Student: The target is a bacterial carbohydrate-binding domain-containing protein.

Target sequence: MNTANSLRAMAALAALAACAAGQQLPRYDIQRTPGAITIDARLDEPAWRKAPSVGEFHFYDDEGAEREQTIARLLWDDENLYVSYYCRDRHISAYVTERHGPVSNDDCVEIFISPNPAKVTNYYTFEINAIGAMLNRCKTDWWTGPPTWEPEGVRYRTTFHGLPKKNESADDEYWIVEMAIPFRNFSRDAVHTPPRPGDLWRLNLNRTGGITNALSSTWSPLAPPAKTFHSPESFGWVRFVVREP

Starting minibinder: MITKEEFKDELKFLLLLVKKKLKRYGIVDEKLAELREKAMKKIDNYSEDAFEELAEKAEKFHEALKKVIESSENFNEEAAEQLIKILESIAKL

A model of the two together, with the target as the first chain:
Amino acid sequence: MNTANSLRAMAALAALAACAAGQQLPRYDIQRTPGAITIDARLDEPAWRKAPSVGEFHFYDDEGAEREQTIARLLWDDENLYVSYYCRDRHISAYVTERHGPVSNDDCVEIFISPNPAKVTNYYTFEINAIGAMLNRCKTDWWTGPPTWEPEGVRYRTTFHGLPKKNESADDEYWIVEMAIPFRNFSRDAVHTPPRPGDLWRLNLNRTGGITNALSSTWSPLAPPAKTFHSPESFGWVRFVVREP
Amino acid sequence: MITKEEFKDELKFLLLLVKKKLKRYGIVDEKLAELREKAMKKIDNYSEDAFEELAEKAEKFHEALKKVIESSENFNEEAAEQLIKILESIAKL
């Protein structure tokens, strides 16, 4: 392949994407839950049923595979941020079982959180595959091997309807991730912990498919030329609100 | 020692992960696509007895591929170059 022609083609695509970069970032109001949220990946609490989804996930990396629906919601209370994902998936593939393993090689959902919009590049990541393994990092241990940051009190669960396999799967239907992240884990960067009503954070919600349907999508679309979930400039806006259910 | 069938299964799986990584990070490299096919064909052509003489090398290639593929979320052109070298070695067995 001619390297000069490849660089020109990439530059032309970047220029076209830059012309479209004026789009506003999506916004979501995170409802305060009046009742307890049990982290069991059943999502049957009234607060989950009443919370709107964040909206459609945007695919950025492929045209040739089945685009499967992801429905994500957020809630909060005085102690925790709660996130849930319902992932349609006809071929669930996951093999990583170790804490801090390479979970994004599998069917995996992620929340990337920048709790201070004035310093959006200060962000935290939580990644959970379809079979319940989690990887977490903060920006300070990003490049130096295994994660050294360990959050306190994070609870998470997965359920699935199907039979997850390493690389082959029969007909499956869906998998669910539910997670509670205590706000005290963000006290280094957040202006308030817990947040106050009206506070704004930046975050994104991501899904990457395992090898049976290797597509990537995000709630807040990636601004070209970005090709990675690690794109804090593309994180959407969230606001912590107290509203009637 | 890794058997021929075990190595073929792991190589197939790891090469699917390579394909996923290339798509996810927007790396276009036709040489990797060609070498993927050549490496699989090369191993298919060995009898089980002939493969036993290669088993130690196969384990080293397996470990090297896993290390590159599983080391980081930030798959880049340096990682692609390492994969090319490993796959070229497999294709020349």
């Amino acid at each position: 392949m001619n390297t000069a022609n490849s660089l020109r083609a990439m530059a032309a695509l970047a220029a076209l994407a830059a012309c479209a970069a004026g789009q506003q970032l999506p916004r979501y109001d995170i409802q305060r839950t009046p009742g307890a949220i049990t982290i069991d990946a059943r999502l049957d609490e009234p607060a989950w049923r009443k919370a709107p989804s964040v909206g459609e996930f945007h695919f950025y990396d492929d045209e040739g595979a089945e685009r499967e629906q992801t429905i994500a919601r957020l809630l909060w209370d005085d102690e925790n941020l709660y996130v849930s994902y319902y992932c349609r998936d006809r071929h669930i593939s996951a093999y990583v079982t170790e804490r801090h393993g390479p979970v994004s090689n599998d069917d995996c959902v992620e929340i990337f959180i920048s709790p201070n919009p004035a310093k959006v590049t200060n962000y935290y990541t939580f990644e959970i595959n379809a079979i319940g393994a989690m990887l977490n990092r903060c920006k300070t241990d990003w490049w130096t091997g295994p994660p050294t940051w360990e959050p306190e009190g994070v609870r998470y669960r997965t359920t699935f309807h199907g039979l997850p396999k390493k690389n082959e799967s029969a007909d499956d239907e869906y998998w669910i991730v539910e997670m509670a992240i205590p706000f005290r884990n963000f006290s280094r960067d957040a202006v308030h912990t817990p947040p106050r009503p009206g506070d704004l954070w930046r975050l994104n919600l991501n899904r990457t498919g395992g090898i049976t349907n290797a597509l990537s999508s995000t709630w807040s679309p990636l601004a070209p030329p970005a090709k990675t979930f690690h794109s804090p400039e593309s994180f959407g806006w969230v606001r912590f609100v107290v509203r009637e259910p | 020692m890794i058997t021929k069938e075990e190595f073929k299964d792991e190589l197939k799986f790891l090469l699917l992960l390579v394909k996923k990584k290339l798509k996810r990070y927007g790396i276009v490299d036709e040489k990797l696509a060609e070498l993927r096919e050549k490496a699989m064909k090369k191993i298919d052509n060995y009898s089980e007895d002939a493969f036993e003489e290669l088993a130690e090398k196969a384990e080293k290639f397996h470990e090297a591929l896993k290390k590159v593929i599983e080391s980081s979320e930030n798959f880049n052109e340096e990682a692609a170059e390492q994969l090319i070298k490993i796959l070229e070695s497999i294709a020349k067995l």

Tutor: Every structure and binding effect we discuss is predicted by computation, not measured.

Student: The first step is Lys20Ser/Glu70Tyr. What happens?

Tutor: Binder Lys20, in helix 1, hydrogen-bonds to target Thr208 and the backbone of Ser104, Asn105 and Gly209. Glu70, in helix 3, bonds to target Tyr95. Predicted affinity is far lower, with no reliable pose. Serine is probably too short for lysine's bonds, though either replacement could be responsible.

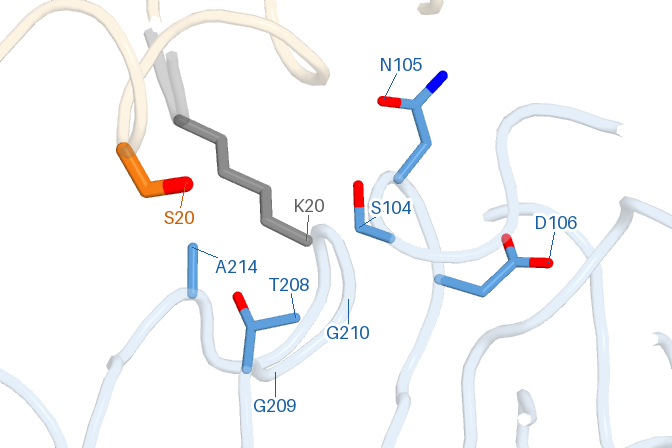
Lys20Ser on the earlier pose, old side chain gray and new orange, with target Ser104, Asn105 and Gly209 in blue. Each close-up shows one of several predicted models, with close polar atoms joined by dashes; the text follows the consensus of the predictions, so the two can differ.

Student: And Glu10Asp/Lys23Glu, in helix 1?

Tutor: Glu10 forms a salt bridge with target Lys166, and Lys23 bonds to the backbone of target Ala214. The variant ranks far below the template, our best design so far, and cannot be placed confidently. Shortening one side chain and reversing the other's charge may break both links.

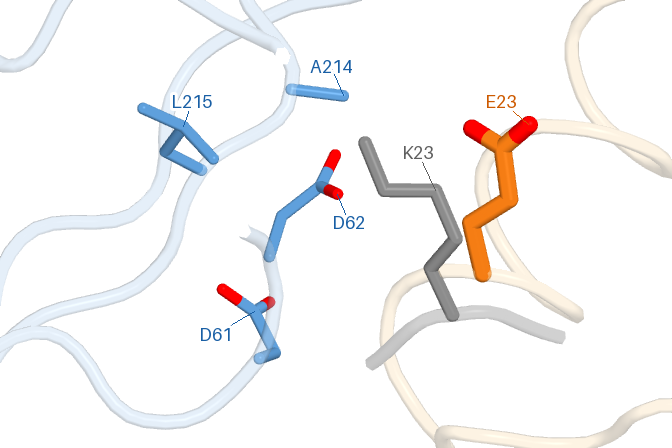
Lys23Glu on the earlier pose, with target Asp61, Asp62 and Ala214.

Student: What about Glu10Tyr/Lys23Arg/Glu73Leu?

Tutor: Besides those two positions, this changes loop residue Glu73, near the like-charged target Glu127. It is a large predicted loss, with an uncertain pose. Losing the Glu10 salt bridge may outweigh any relief from repulsion.

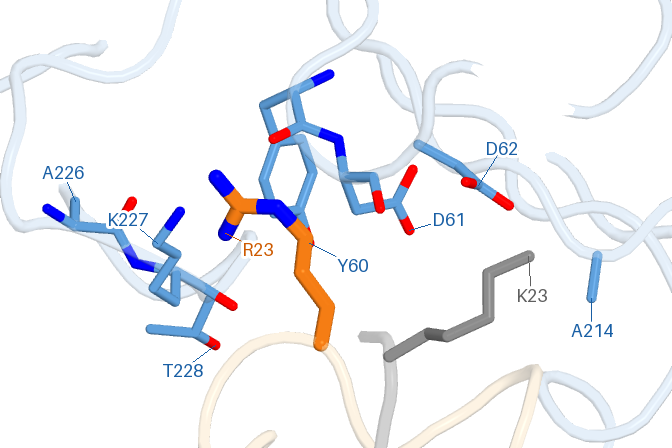
Lys23Arg on the earlier pose, with target Tyr60, Asp61 and Ala214.

Student: Ile69Val/Asn74Asp?

Tutor: Ile69, in helix 3, has no stable target contact, while loop residue Asn74 rests against target Trp143. This is a better predicted binder and becomes the template. Val69 grazes target Asn105, and Asp74 brushes target Trp142, Trp143 and His230. Such light contacts leave the gain unexplained.

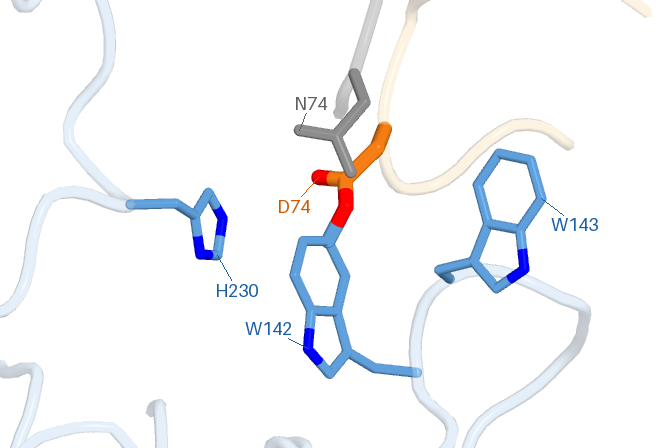
Asn74Asp with target Trp142, Trp143 and His230.

Student: How does Phe13Asp/Gly26Tyr fare?

Tutor: Phe13, in helix 1, nestles among target Tyr95, Lys166, Asn167 and Ile211, while loop residue Gly26 skims target Lys227. The pair is computed to be strongly unfavorable, with no dependable pose. Aspartate probably cannot replace the ring's broad nonpolar packing, though Tyr26 may contribute.

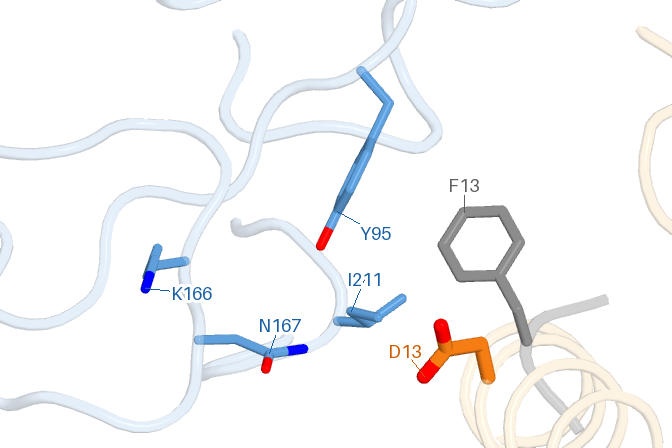
Phe13Asp with target Tyr95, Lys166, Asn167 and Ile211.

Student: Val69Thr alone?

Tutor: Val69 only grazes target Asn105. Threonine ranks lower. It makes no lasting contact and the pose shifts, parting binder Leu17 from target Ile211 and breaking binder Glu70's bond to target Tyr95. Since the two side chains are similar in size, added polarity is the likely cause.

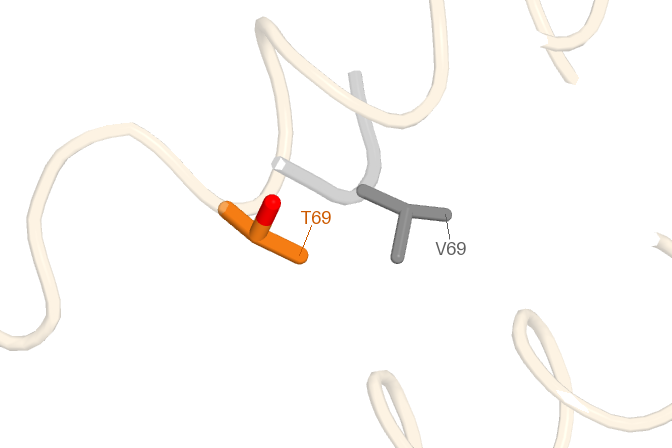
Val69Thr, with the old binder laid onto the new pose.

Student: Leu16Met/Lys20Gln?

Tutor: Leu16, in helix 1, leans on target Ile211, and Lys20 now bonds to the target backbone at Ser104, Asn105, Asp106 and Gly209. This is a much poorer predicted binder, lacking a trustworthy pose. Neutral glutamine may not satisfy backbone carbonyls as lysine does, but its effect isn't isolated.

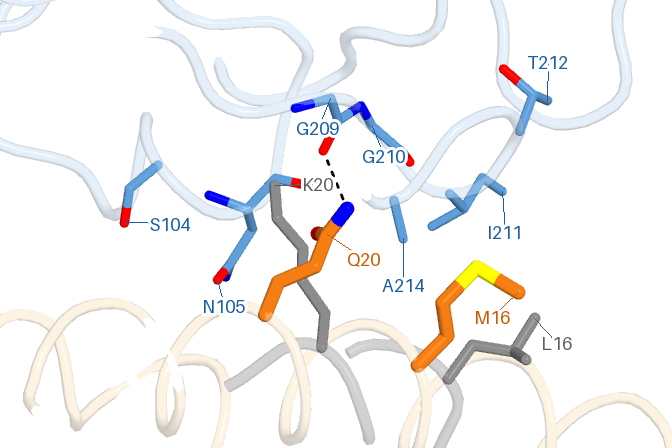
Leu16Met/Lys20Gln with target Ser104, Asn105, Gly209 and Ile211.

Student: What does Val18Ile/Ser72Val do?

Tutor: Neither Val18, in helix 1, nor loop residue Ser72 consistently touches the target. Predicted affinity is higher, and both replacements are kept. Ile18 still makes no steady contact, but Val72 packs against target Gly101, Pro102 and Pro147, and its backbone bonds to target Arg137. That patch plausibly explains the gain, though Ile18 could help indirectly.

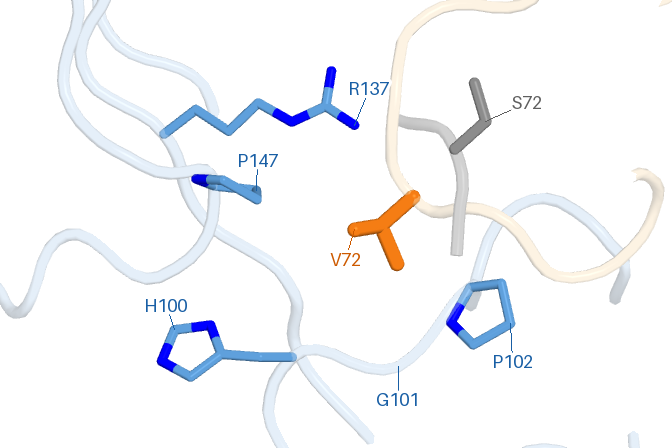
Ser72Val with target Gly101, Pro102, Arg137 and Pro147.

Student: Leu17Ile/Arg24His/Glu73Ile?

Tutor: In helix 1, Leu17 sits against target Tyr95, Asn105 and Ile211, and Arg24 lightly meets target Tyr60, Asp61, Lys227 and Thr228. Glu73 brushes target Arg137 and Pro147. The result ranks far lower, its pose unresolved. Isoleucine's different branching might spoil the packing at 17, but the three effects can't be separated.

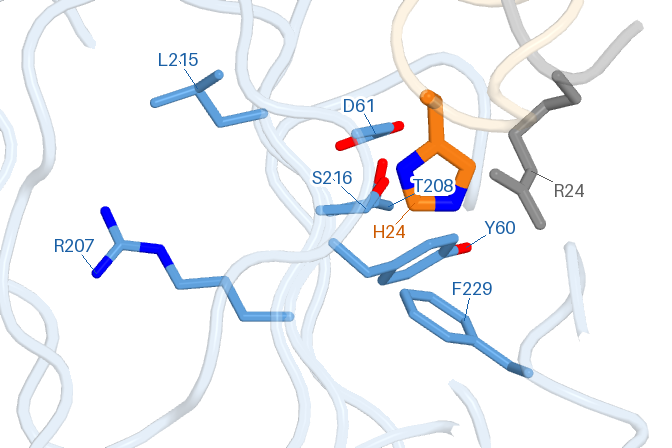
Arg24His on the earlier pose, with target Tyr60, Asp61 and Phe229.

Student: Ala79Val, in helix 4?

Tutor: Ala79 has no regular target partner. The replacement brings a large predicted loss. Val79 has none either, but binder Val72 leaves target Gly101 and Pro102, and binder Val69 loses a backbone bond to target Asn105. Extra bulk may disturb the binder's own packing.

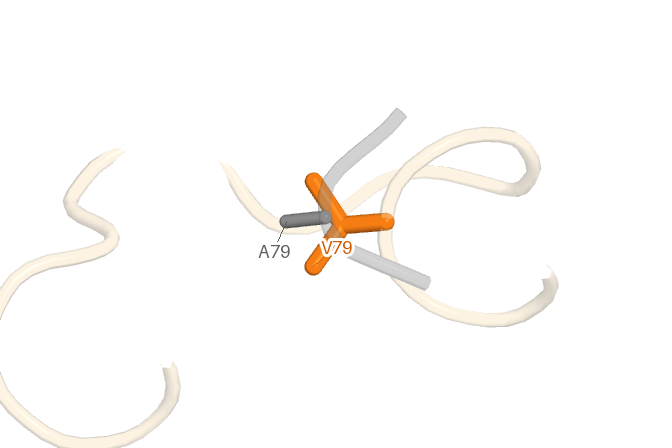
Ala79Val, with the old binder laid onto the new pose.

Student: Leu22Ala/Tyr25Asn?

Tutor: Neither helix 1 residue holds a target contact in the template. Predicted affinity is much lower. Asn25 just reaches target Lys227, while the same Val69 and Val72 contacts disappear. Perhaps Leu22 supports the binder's fold.

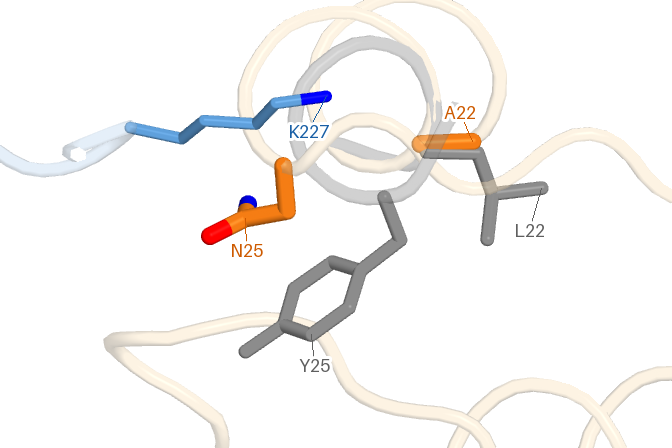
Leu22Ala/Tyr25Asn with target Lys227.

Student: And Lys23Trp?

Tutor: Lys23 still bonds to the backbone of target Ala214. Tryptophan is computed to be highly unfavorable. It lies against target Tyr60, Ser216 and Phe229, and binder Arg24 gains a salt bridge with target Glu127. However, the Ala214 bond goes, as do binder Lys20's bond to target Thr208 and binder Glu70's packing against target Pro102. The bulky ring seems to displace more useful contacts.

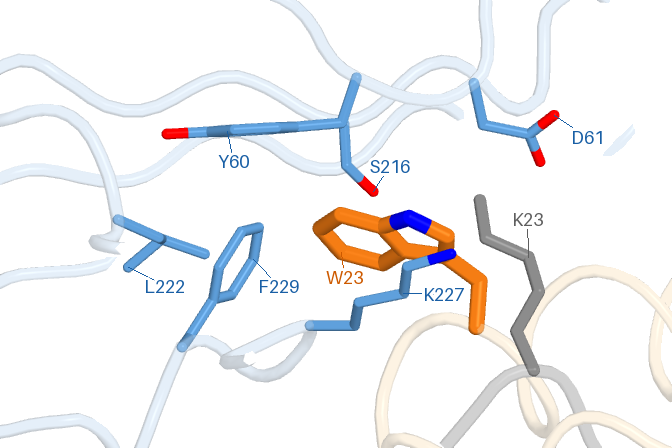
Lys23Trp in the new pose, with target Tyr60, Ser216 and Phe229.

Student: What about Arg24Lys/Tyr25Asn/Glu70Asn?

Tutor: Arg24 has only glancing contacts, Tyr25 has no steady ones, and Glu70 engages target Tyr95 and Pro102. The combination ranks higher and becomes the template. Lys24 forms a salt bridge with target Glu110, makes a backbone bond with Tyr60, and packs against Thr208 and Phe229. Asn25 skims target Lys227 and Thr228. Asn70 keeps both partners and adds a bond to target Asn105. The new polar links probably help, though no replacement earns sole credit.

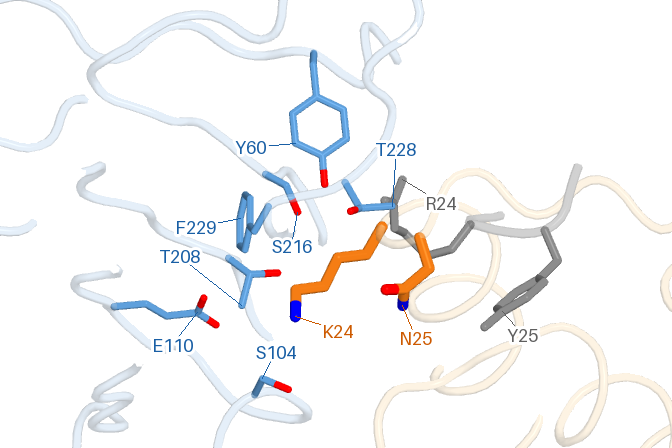
Arg24Lys/Tyr25Asn in the new pose, with target Tyr60, Glu110, Thr228 and Phe229.

Student: Asn25Val?

Tutor: Asn25 lightly touches target Lys227 and Thr228. Valine gives a poorer predicted binder. It grazes only Lys227. Binder Glu73 and Asp74 gain hydrogen bonds, but Lys20 and Lys24 lose packing against target Thr208, and Val72 against target Pro102. Valine's branching may unsettle this end of helix 1.

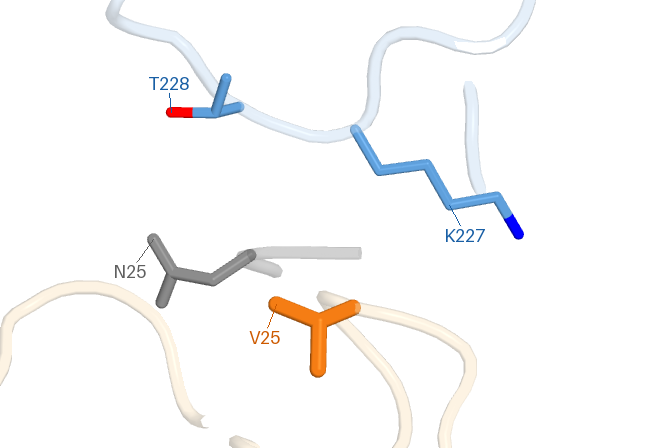
Asn25Val with target Lys227 and Thr228.

Student: Gly26Trp?

Tutor: Gly26 only skims target Lys227. The replacement is a predicted loss. Tryptophan covers target Tyr60, Ala226 and Lys227, and hydrogen bonds appear elsewhere, yet the same Thr208 and Pro102 packing vanishes. Accommodating the ring apparently loosens the existing fit.

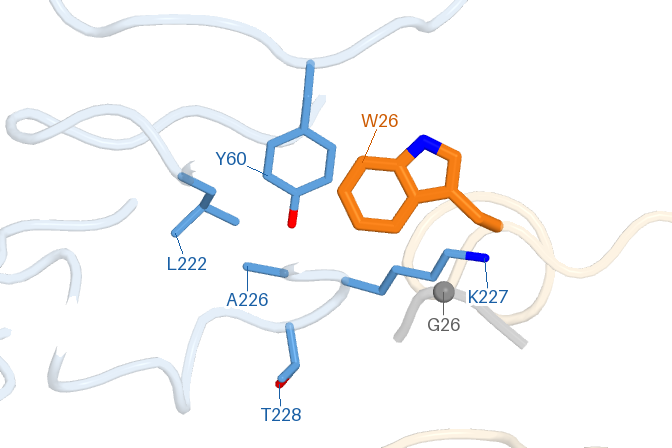
Gly26Trp with target Tyr60, Ala226 and Lys227.

Student: Ser71Thr?

Tutor: Loop residue Ser71 has no persistent target contact. Threonine is computed to be favorable and is kept. It brushes target Pro102, which binder Val72 releases, while binder Glu73 settles against target Pro147. The added methyl may adjust the loop, but the contacts offer no clear explanation.

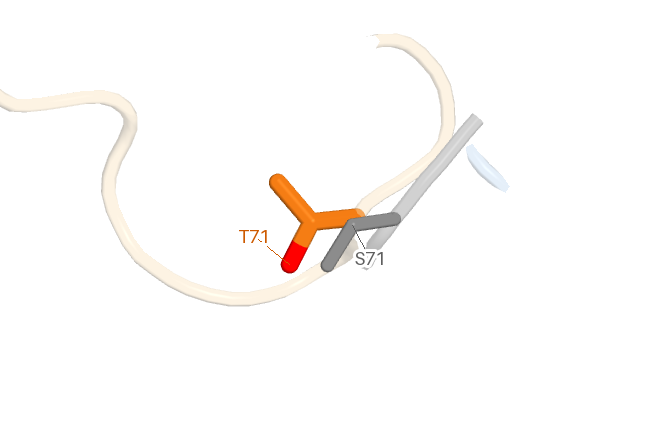
Ser71Thr in the binder's loop.

Student: Which design ranks highest overall?

Tutor: That one, a far better predicted binder than the start. It carries Val18Ile/Arg24Lys/Tyr25Asn/Ile69Val/Glu70Asn/Ser71Thr/Ser72Val/Asn74Asp.

Its sequence: MITKEEFKDELKFLLLLIKKKLKKNGIVDEKLAELREKAMKKIDNYSEDAFEELAEKAEKFHEALKKVVNTVEDFNEEAAEQLIKILESIAKL

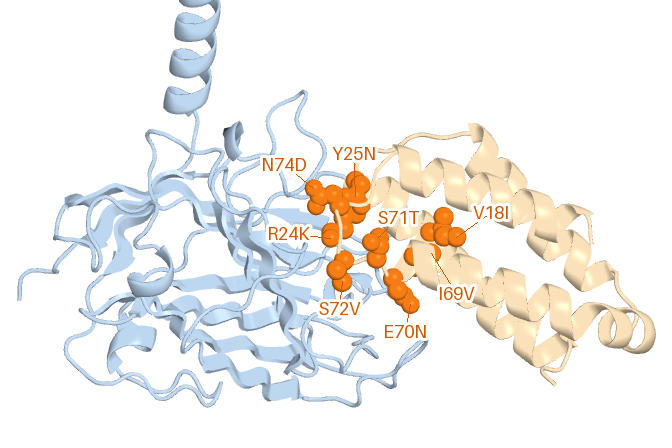
The final complex, target pale blue and binder pale orange, with side chains that differ from the start as orange spheres.

Student: What does this target want from a binder?

Tutor: The predictions favor a helix 1 with nonpolar Phe13, Leu16 and Leu17 around target Ile211, and acidic Glu10 facing target Lys166. Binder lysines supply the polar anchors: Lys20 to the target backbone around Asn105 and Gly209, Lys21 to Asn105, Lys23 to Ala214, and Lys24 to Glu110. Of these binder positions, only 23 is changed alone.

In the second patch, they favor nonpolar Val69, polar Asn70 bonding to target Asn105, and small branched residues at 71 and 72. Binder Val72 ends up against target Leu135, and acidic Asp74 pairs with target Arg137 and Lys139.

They disfavor tryptophan at 23 or 26, valine at 25 or 79, threonine at 69, and the combinations that remove Glu10, Phe13 or Lys20. Added bulk is best avoided where it costs established contacts.